# Editing a minibinder against a bacterial gamma-glutamylcyclotransferase

A tryptophan on a helix, with a run of glutamates close by, is the landmark of this site on a Bacteroidota gamma-glutamylcyclotransferase. The starting binder was a helical protein of 75 residues.

Target sequence: MKQDQHHLFVYGSLRKGFHHAVHQYISKYFSFVCNGKIKGTLSDMGEYPAATPCEEEHYIIGELYVINNEDEFNWAIEQLDEYEGLFPEEDEGEKVLFQREMTTVFADTGDIKHAWVYWYNGDISGRPVIASGDVMQYIREKYKQST

Starting binder: MERIKRRIRRLLHLLKFLMPYSPEDEEVDRVLEEAEEALERGASEEELKRILRRLRKALRDVPKEQMLEAIEEMQ

Predicted structure:
């Protein structure tokens, strides 16, 4: 593959420190490459953060991963697709919860990379915007306010 | 039919991976066993669809519990 077809950028539920068990699954199949950011708006959905594309200069902080074994990519990513709700029951009127699309990653190294990202496909109306783009910072600030 | 079975196998693998890190849940244990038995037996498409819905519900409930773990790791 001459593109970064086997890279995954995680910013929310899949990110290190957010969901220990799910991140252990990420670590089984993927290796950390670098920290970075993508262009997008991050919203607080209550139980999880949700990224949506934007035209503005908003950025989402996250982690770039690469598959350990290219032969395992389809298996690994399709299970994450199930986790993120890409396979709705259309005959019951269900909608895709997240969609997986390639986007530009601005690596903390200064490099430009490309990776798969899970984009929220639902309604963000009235949801708080995570202005920093960093869910881990947001959770720390929210926790301190509640104590 | 084959797409439904493939999805069930993916969910079985993922849920079994996550179970050691999650609170015990009898419904999750039950649906995992039923899914394996149904696949082995060659259950009807309608039964497999019902099992698939239960597996998907089990997986979606995990994020609620994991938000709490993320807070604990920050301490």
């Amino acid at each position: 593959m001459k593109q970064d077809q086997h890279h995954l950028f995680v910013y929310g539920s899949l990110r290190k420190g957010f969901h220990h068990a799910v991140h252990q699954y990420i670590s089984k199949y993927f290796s950390f490459v670098c920290n970075g950011k993508i262009k997008g708006t991050l919203s607080d959905m209550g139980e999880y953060p949700a990224a949506t594309p934007c035209e503005e200069e908003h950025y989402i902080i996250g982690e770039l991963y690469v598959i350990n074994n290219e032969d395992e990519f389809n298996w690994a990513i399709e299970q994450l697709d199930e986790y993120e709700g890409l396979f709705p029951e259309e005959d019951e009127g269900e909608k895709v919860l997240f969609q997986r699309e390639m986007t530009t990653v601005f690596a903390d190294t200064g490099d430009i990379k490309h990776a798969w990202v899970y984009w929220y496909n639902g309604d963000i109306s009235g949801r708080p915007v995570i202005a920093s783009g960093d869910v881990m910072q947001y959770i720390r600030e929210k926790y301190k306010q509640s104590t | 039919m084959e797409r439904i079975k493939r999805r069930i196998r993916r969910l079985l693998h993922l849920l079994k991976f996550l179970m050691p890190y999650s609170p015990e849940d009898e419904e999750v244990d039950r649906v995992l066993e039923e899914a394996e038995e149904a696949l082995e037996r060659g259950a009807s498409e309608e039964e497999l669809k019902r099992i698939l819905r239960r597996l998907r519900k089990a997986l979606r409930d995990v994020p609620k519990e994991q938000m709490l773990e993320a807070i604990e790791e920050m301490q």

All structures and binding changes here were computed, and none was confirmed by measurement. Each candidate was built on the best design so far, called the template, and compared with it. Edits always refer to the binder.

## 1. H13N, R56K, E73Y

H13N, R56K and E73Y together placed the candidate above the template in predicted binding. In helix 1, His13 had packed against the target's Tyr25, Trp75 and Gln79 and hydrogen-bonded to Tyr29. The smaller Asn13 kept the Trp75 and Gln79 packing and hydrogen-bonded to Gln79 instead.

In helix 3, Lys56 retained arginine's salt bridge to target Glu94, adding another to Glu89 and a hydrogen bond to the Phe87 backbone. The binder's Tyr73 made no lasting contact. The new polar links may explain the gain, though no edit was isolated. All three were carried forward.

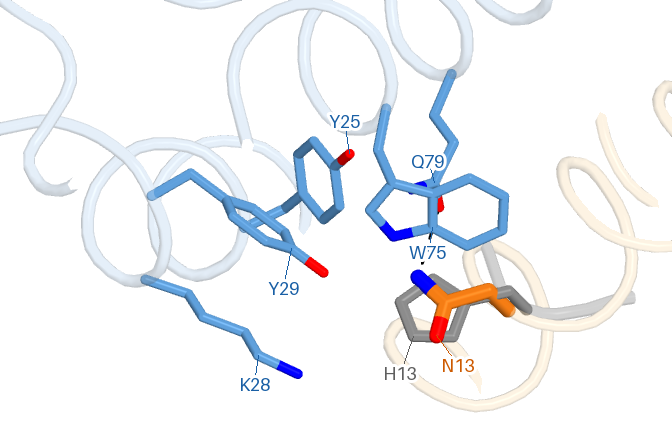
H13N near target Tyr29, Trp75 and Gln79, with the old side chain gray, the new one orange and target residues blue. Here and below, any dashes link polar atoms that lie close in one sampled model; the text goes by what most predictions agree on, which may be fewer bonds.

## 2. R7T, Y21S, K64P

With R7T, Y21S and K64P, predicted affinity was far lower, and the binder could not be placed reliably. Arg7 in helix 1 had formed salt bridges with target Glu82 and Glu89 and a hydrogen bond to the Phe87 backbone, a span too long for threonine. In the binder's loops, Tyr21 had rested on target His20, Ala21 and Gln24, while Lys64 only grazed Glu47. Either of the first two losses could have mattered. The template stayed.

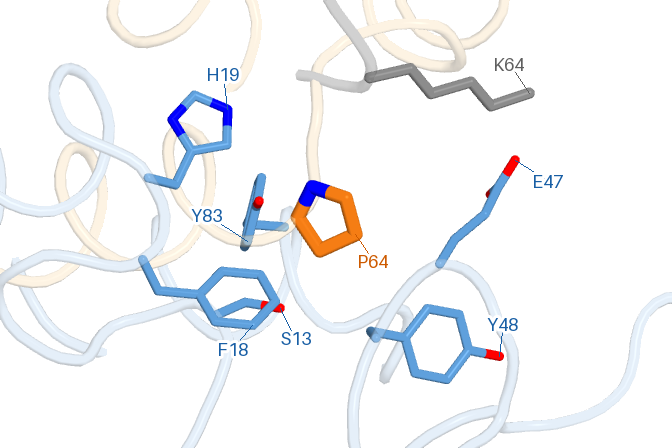
K64P, laid onto the earlier pose, near target His19, Glu47 and Tyr83.

## 3. R10G

With R10G in place, the binder plausibly bound far better, according to the prediction. Arg10 in helix 1 had lain across target Trp75, Glu78 and Gln79, with salt bridges to Glu78 and Glu82. Glycine hardly reached that surface.

Elsewhere, however, the binder's Asn13 gained a hydrogen bond to target Tyr29, Leu18 met Tyr83, and Leu59 met Glu82. Removing a bulky side chain probably let the helices settle more snugly, outweighing the lost salt bridges. R10G joined the template.

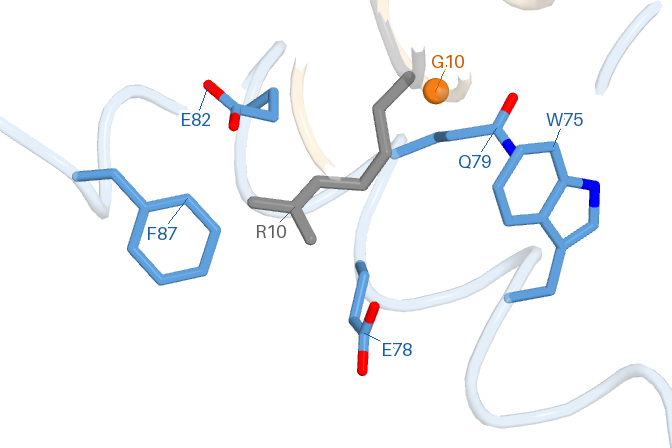
R10G opposite target Trp75, Glu78, Gln79 and Glu82.

## 4. R3Q, L11K, R53M

The R3Q, L11K and R53M candidate was predicted to lose a great deal of affinity. Binder position 3 was out of contact before and after. Lys11 traded leucine's packing on target Glu82 for a salt bridge, while the uncharged Met53 in helix 3 gave up arginine's bridge to Glu92 and merely brushed Asp91.

The binder's Lys56 also lost its bridge to target Glu89, and Asn13 and Leu59 lost packing. One new charge pair apparently could not compensate. The edits were dropped.

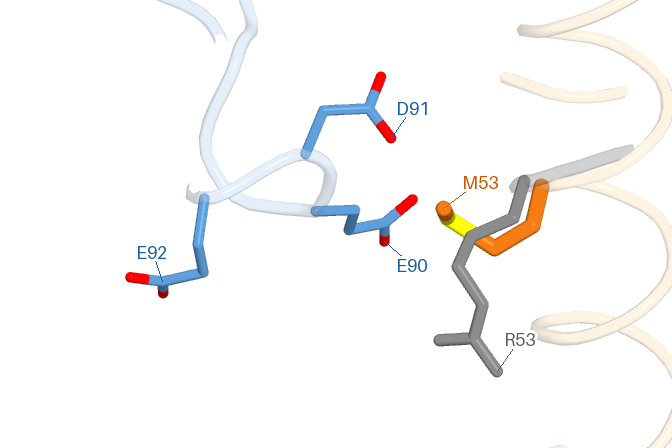
R53M beside target Glu90, Asp91 and Glu92.

## 5. L14I, F17I, M74H

L14I, F17I and M74H gave stronger modelled binding than the template. In helix 1, Leu14 had touched target Tyr25 and Tyr83. Ile14 packed on Tyr25 and Gln79, and its backbone hydrogen-bonded to Gln79. Ile17 covered the same target residues as phenylalanine (Gln24, Tyr25 and Lys28), so an aromatic ring seemed unnecessary there.

Binder position 74 stayed clear of the target, and Arg9 and Leu18 each lost some packing. Compact, branched side chains may suit this patch, but the credit belongs to the set. All three were kept.

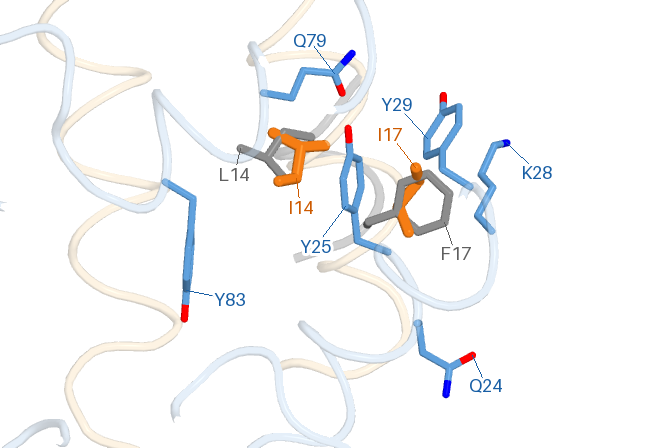
L14I and F17I against target Gln24, Tyr25, Lys28 and Gln79.

## 6. P63G

P63G fell far below the template in predicted binding. Pro63, at the end of helix 3, had only skimmed target His19. Gly63 made no stable contact, and the binder adopted a different pose. So small a contact does not explain the loss. Swapping the most constrained residue for the most flexible may have loosened the backbone. Proline was retained.

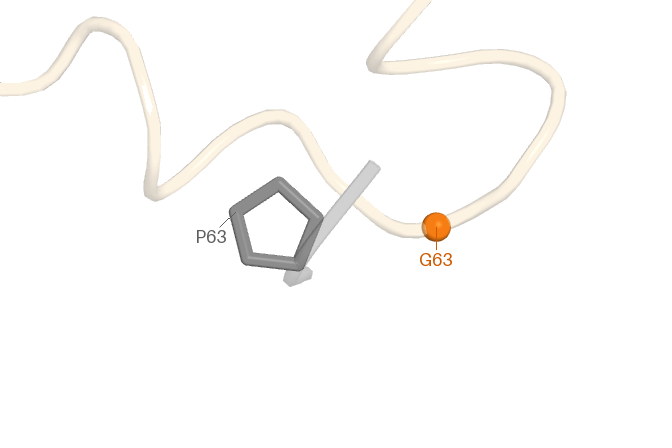
P63G, with the old binder laid onto the new pose and no target residue close enough to draw.

## 7. P63S, Q66G, I71L

Predicted affinity with P63S, Q66G and I71L was similar to the template's. The backbone of Ser63 hydrogen-bonded to target His19, and the residue packed on Tyr83. In helix 4, Gly66 gave up most of glutamine's contact with target Phe18 and His19, while Leu71 kept Ile139 and added Tyr143.

Gains and losses may have cancelled. Proline was evidently replaceable in this combination, perhaps because serine is less flexible than glycine. The template was unchanged.

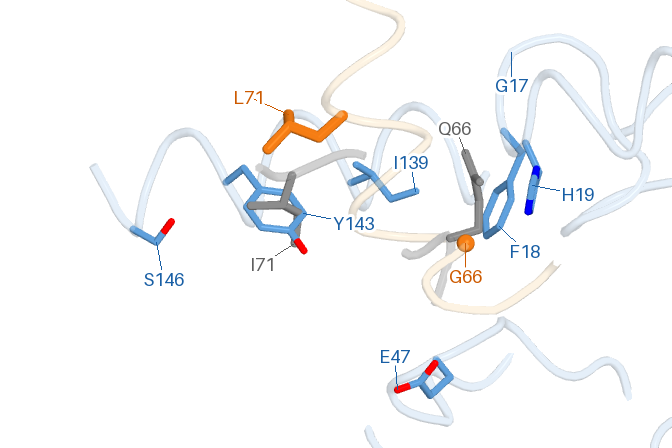
Q66G and I71L near target Phe18, His19, Ile139 and Tyr143.

## 8. R6K, R7L, V62I

With R6K, R7L and V62I, the model suggested far worse binding and found no dependable pose. The binder's Arg6 had paired with target Glu78, and Val62 had made only glancing contact with His19. Those two edits were conservative, whereas Leu7 removed the charge serving target Glu82 and Glu89. That made R7L the likeliest cause, though it was not tested alone. None was kept.

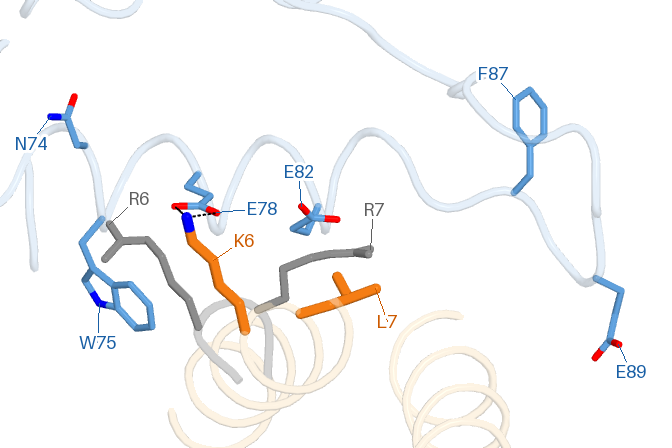
R6K and R7L near target Glu78, Glu82, Phe87 and Glu89.

## 9. K57R

K57R was expected to keep about the template's affinity. Neither side chain at this helix 3 position held a contact with the target, and the charge was conserved, so there was little to change. Lys57 stayed.

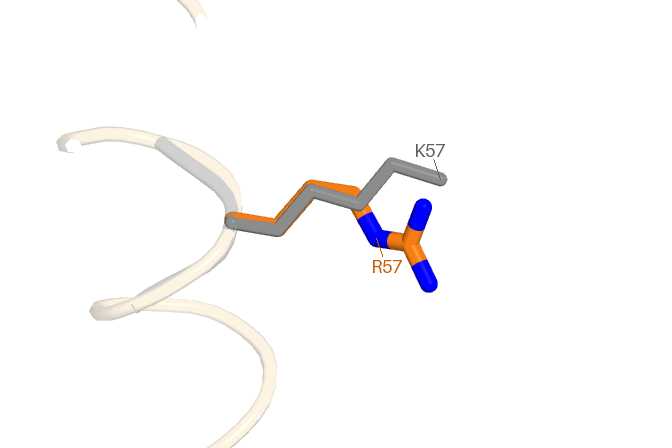
K57R, with no target residue close enough to draw.

## 10. L11A

The L11A candidate bound much less strongly in the prediction. Leu11 in helix 1 had packed against target Glu82, which alanine no longer reached. The binder's Leu59 also lost Glu82, although Arg6 picked up Trp75.

A glutamate has a nonpolar stem as well as a charged tip, and the two leucines probably packed against it together. The same Leu59 contact had disappeared in the candidate carrying L11K. Leu11 was retained.

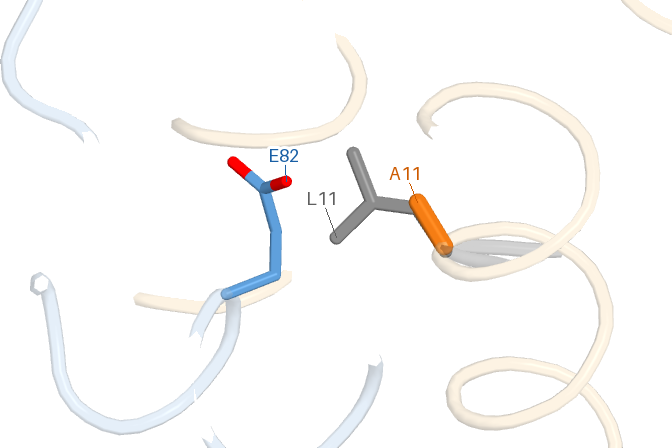
L11A beside target Glu82.

## 11. I71L

I71L alone came out level with the template in predicted binding. In helix 4, isoleucine's packing on target Ile139 gave way to a faint touch on Tyr143. This edge of the interface seemed to tolerate either isomer, and the edit was not adopted.

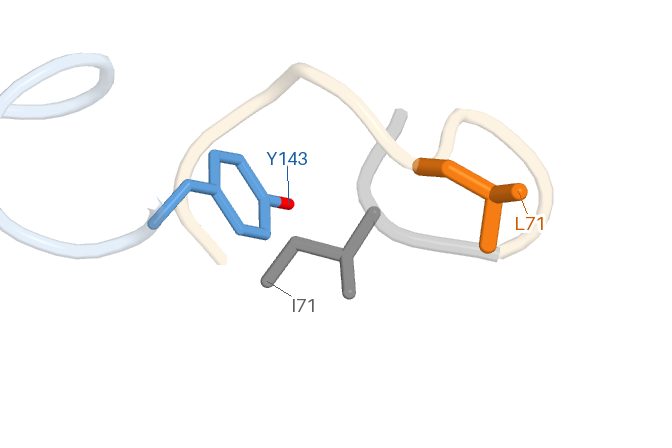
I71L near target Tyr143, with the old binder laid onto the new pose.

## 12. R9M

For R9M, computed affinity was again similar. Arginine and methionine at this helix 1 position both just grazed target Trp75, so the charge appeared to contribute little. The template kept Arg9.

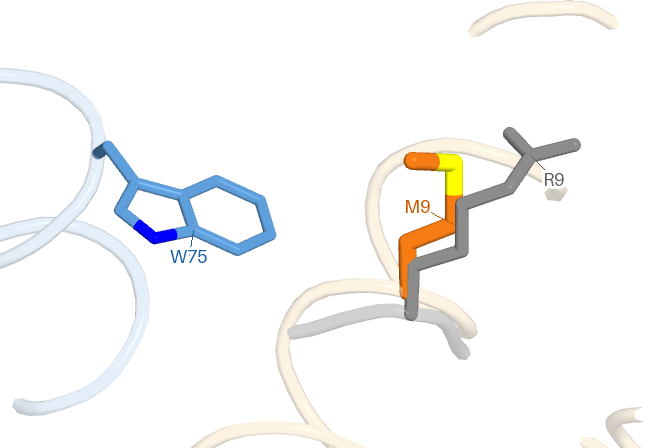
R9M next to target Trp75.

## 13. G10L

With G10L, the binder was predicted to bind worse. Leu10 packed on target Trp75, Glu78 and Gln79, as the original arginine had, and the binder's Leu59 lost its contact with Glu82. Both a charged and a nonpolar large side chain had now trailed glycine, which pointed to bulk as the problem. Gly10 stayed.

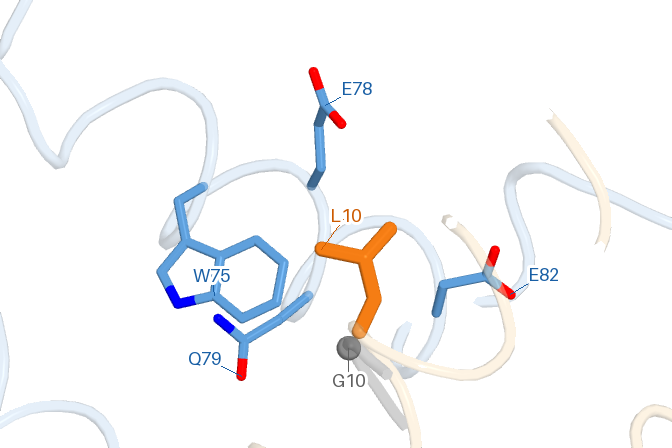
G10L against target Trp75, Glu78, Gln79 and Glu82.

## 14. Q75Y

Q75Y was predicted to leave affinity about where it was. The binder's last residue had no persistent target contact as either glutamine or tyrosine, so the ring had nothing to work with. It was not carried forward.

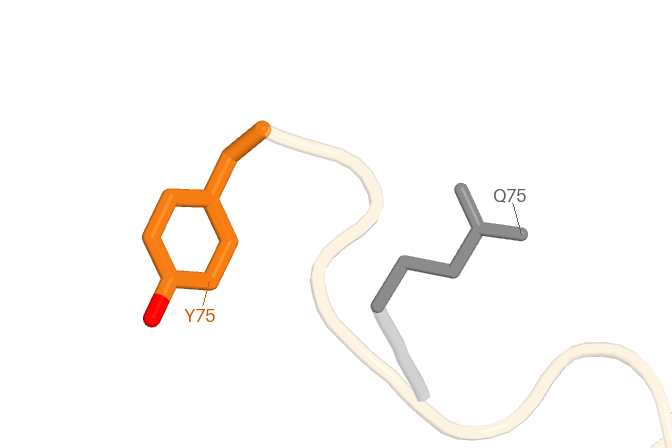
Q75Y, with the old binder laid onto the new pose and no target residue close enough to draw.

## 15. R7Q, Q66D, L68F

R7Q, Q66D and L68F gave much weaker modelled binding. Gln7 kept none of arginine's links to target Glu82, Glu89 and Phe87, and the binder's Lys56 lost its hold on Glu94. In helix 4, Asp66 retained target His19 but lost Phe18.

Phe68 reached target Phe18, Asp44, Gly46, Tyr138 and Ile139, where leucine had made no regular contact. That extra packing did not rescue the candidate, probably because the charged network had weakened. The edits were discarded.

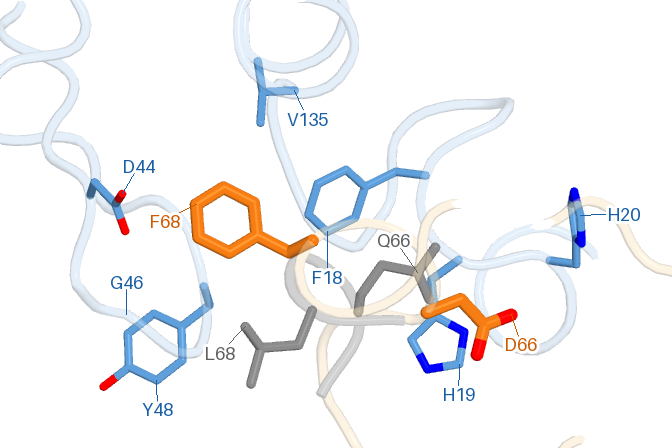
Q66D and L68F near target Phe18, His19, Asp44 and Gly46.

## 16. L11E, R60D, E65M

L11E, R60D and E65M landed far below the template in predicted binding, with no trustworthy pose. The binder's Arg60 had been out of contact, and Glu65 had only skirted target Glu47. Glu11 put a negative charge where leucine had packed on target Glu82. Lost packing and repulsion are reasonable suspects, but the edits were not separated. The template stayed.

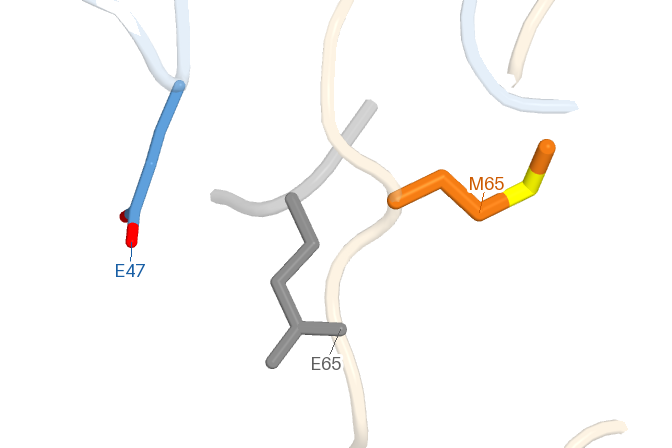
E65M near target Glu47.

## The design and its lessons

The best design was candidate 5, carrying R10G, H13N, L14I, F17I, R56K, E73Y and M74H. It was predicted to bind far better than the start, with a confidently modelled interface.

Final binder: MERIKRRIRGLLNILKILMPYSPEDEEVDRVLEEAEEALERGASEEELKRILRRLKKALRDVPKEQMLEAIEYHQ

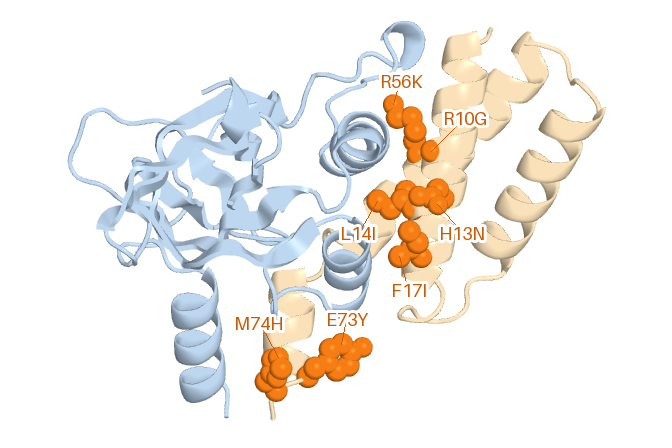
The final complex, with the target pale blue, the binder pale orange and side chains that differ from the start as orange spheres.

The predictions favored long, positive side chains facing the target's acidic stretch. The binder's Arg6 paired with Glu78, Arg7 with Glu82 and Glu89, Arg53 with Asp91 and Glu92, and Lys56 with Glu89 and Glu94. Every candidate lacking Arg7 did far worse, though each carried other edits too.

They also favored close packing along helix 1: glycine at binder position 10 opposite target Trp75, and Leu11 alongside Leu59 on target Glu82. As parts of successful sets, Asn13 supplied hydrogen bonds to target Tyr29 and Gln79, and Ile14 and Ile17 covered Tyr25. The binder's Leu18 and Tyr21 lay around target Ala21, while Gln66, Met67 and Ile71 covered the patch around Phe18 and Ile139.

On this computed evidence, avoid bulk at binder position 10, a small or charged residue at 11, loss of the positive charge at 7, and glycine at 63. The single edits at positions 9, 57, 71 and 75 made little predicted difference.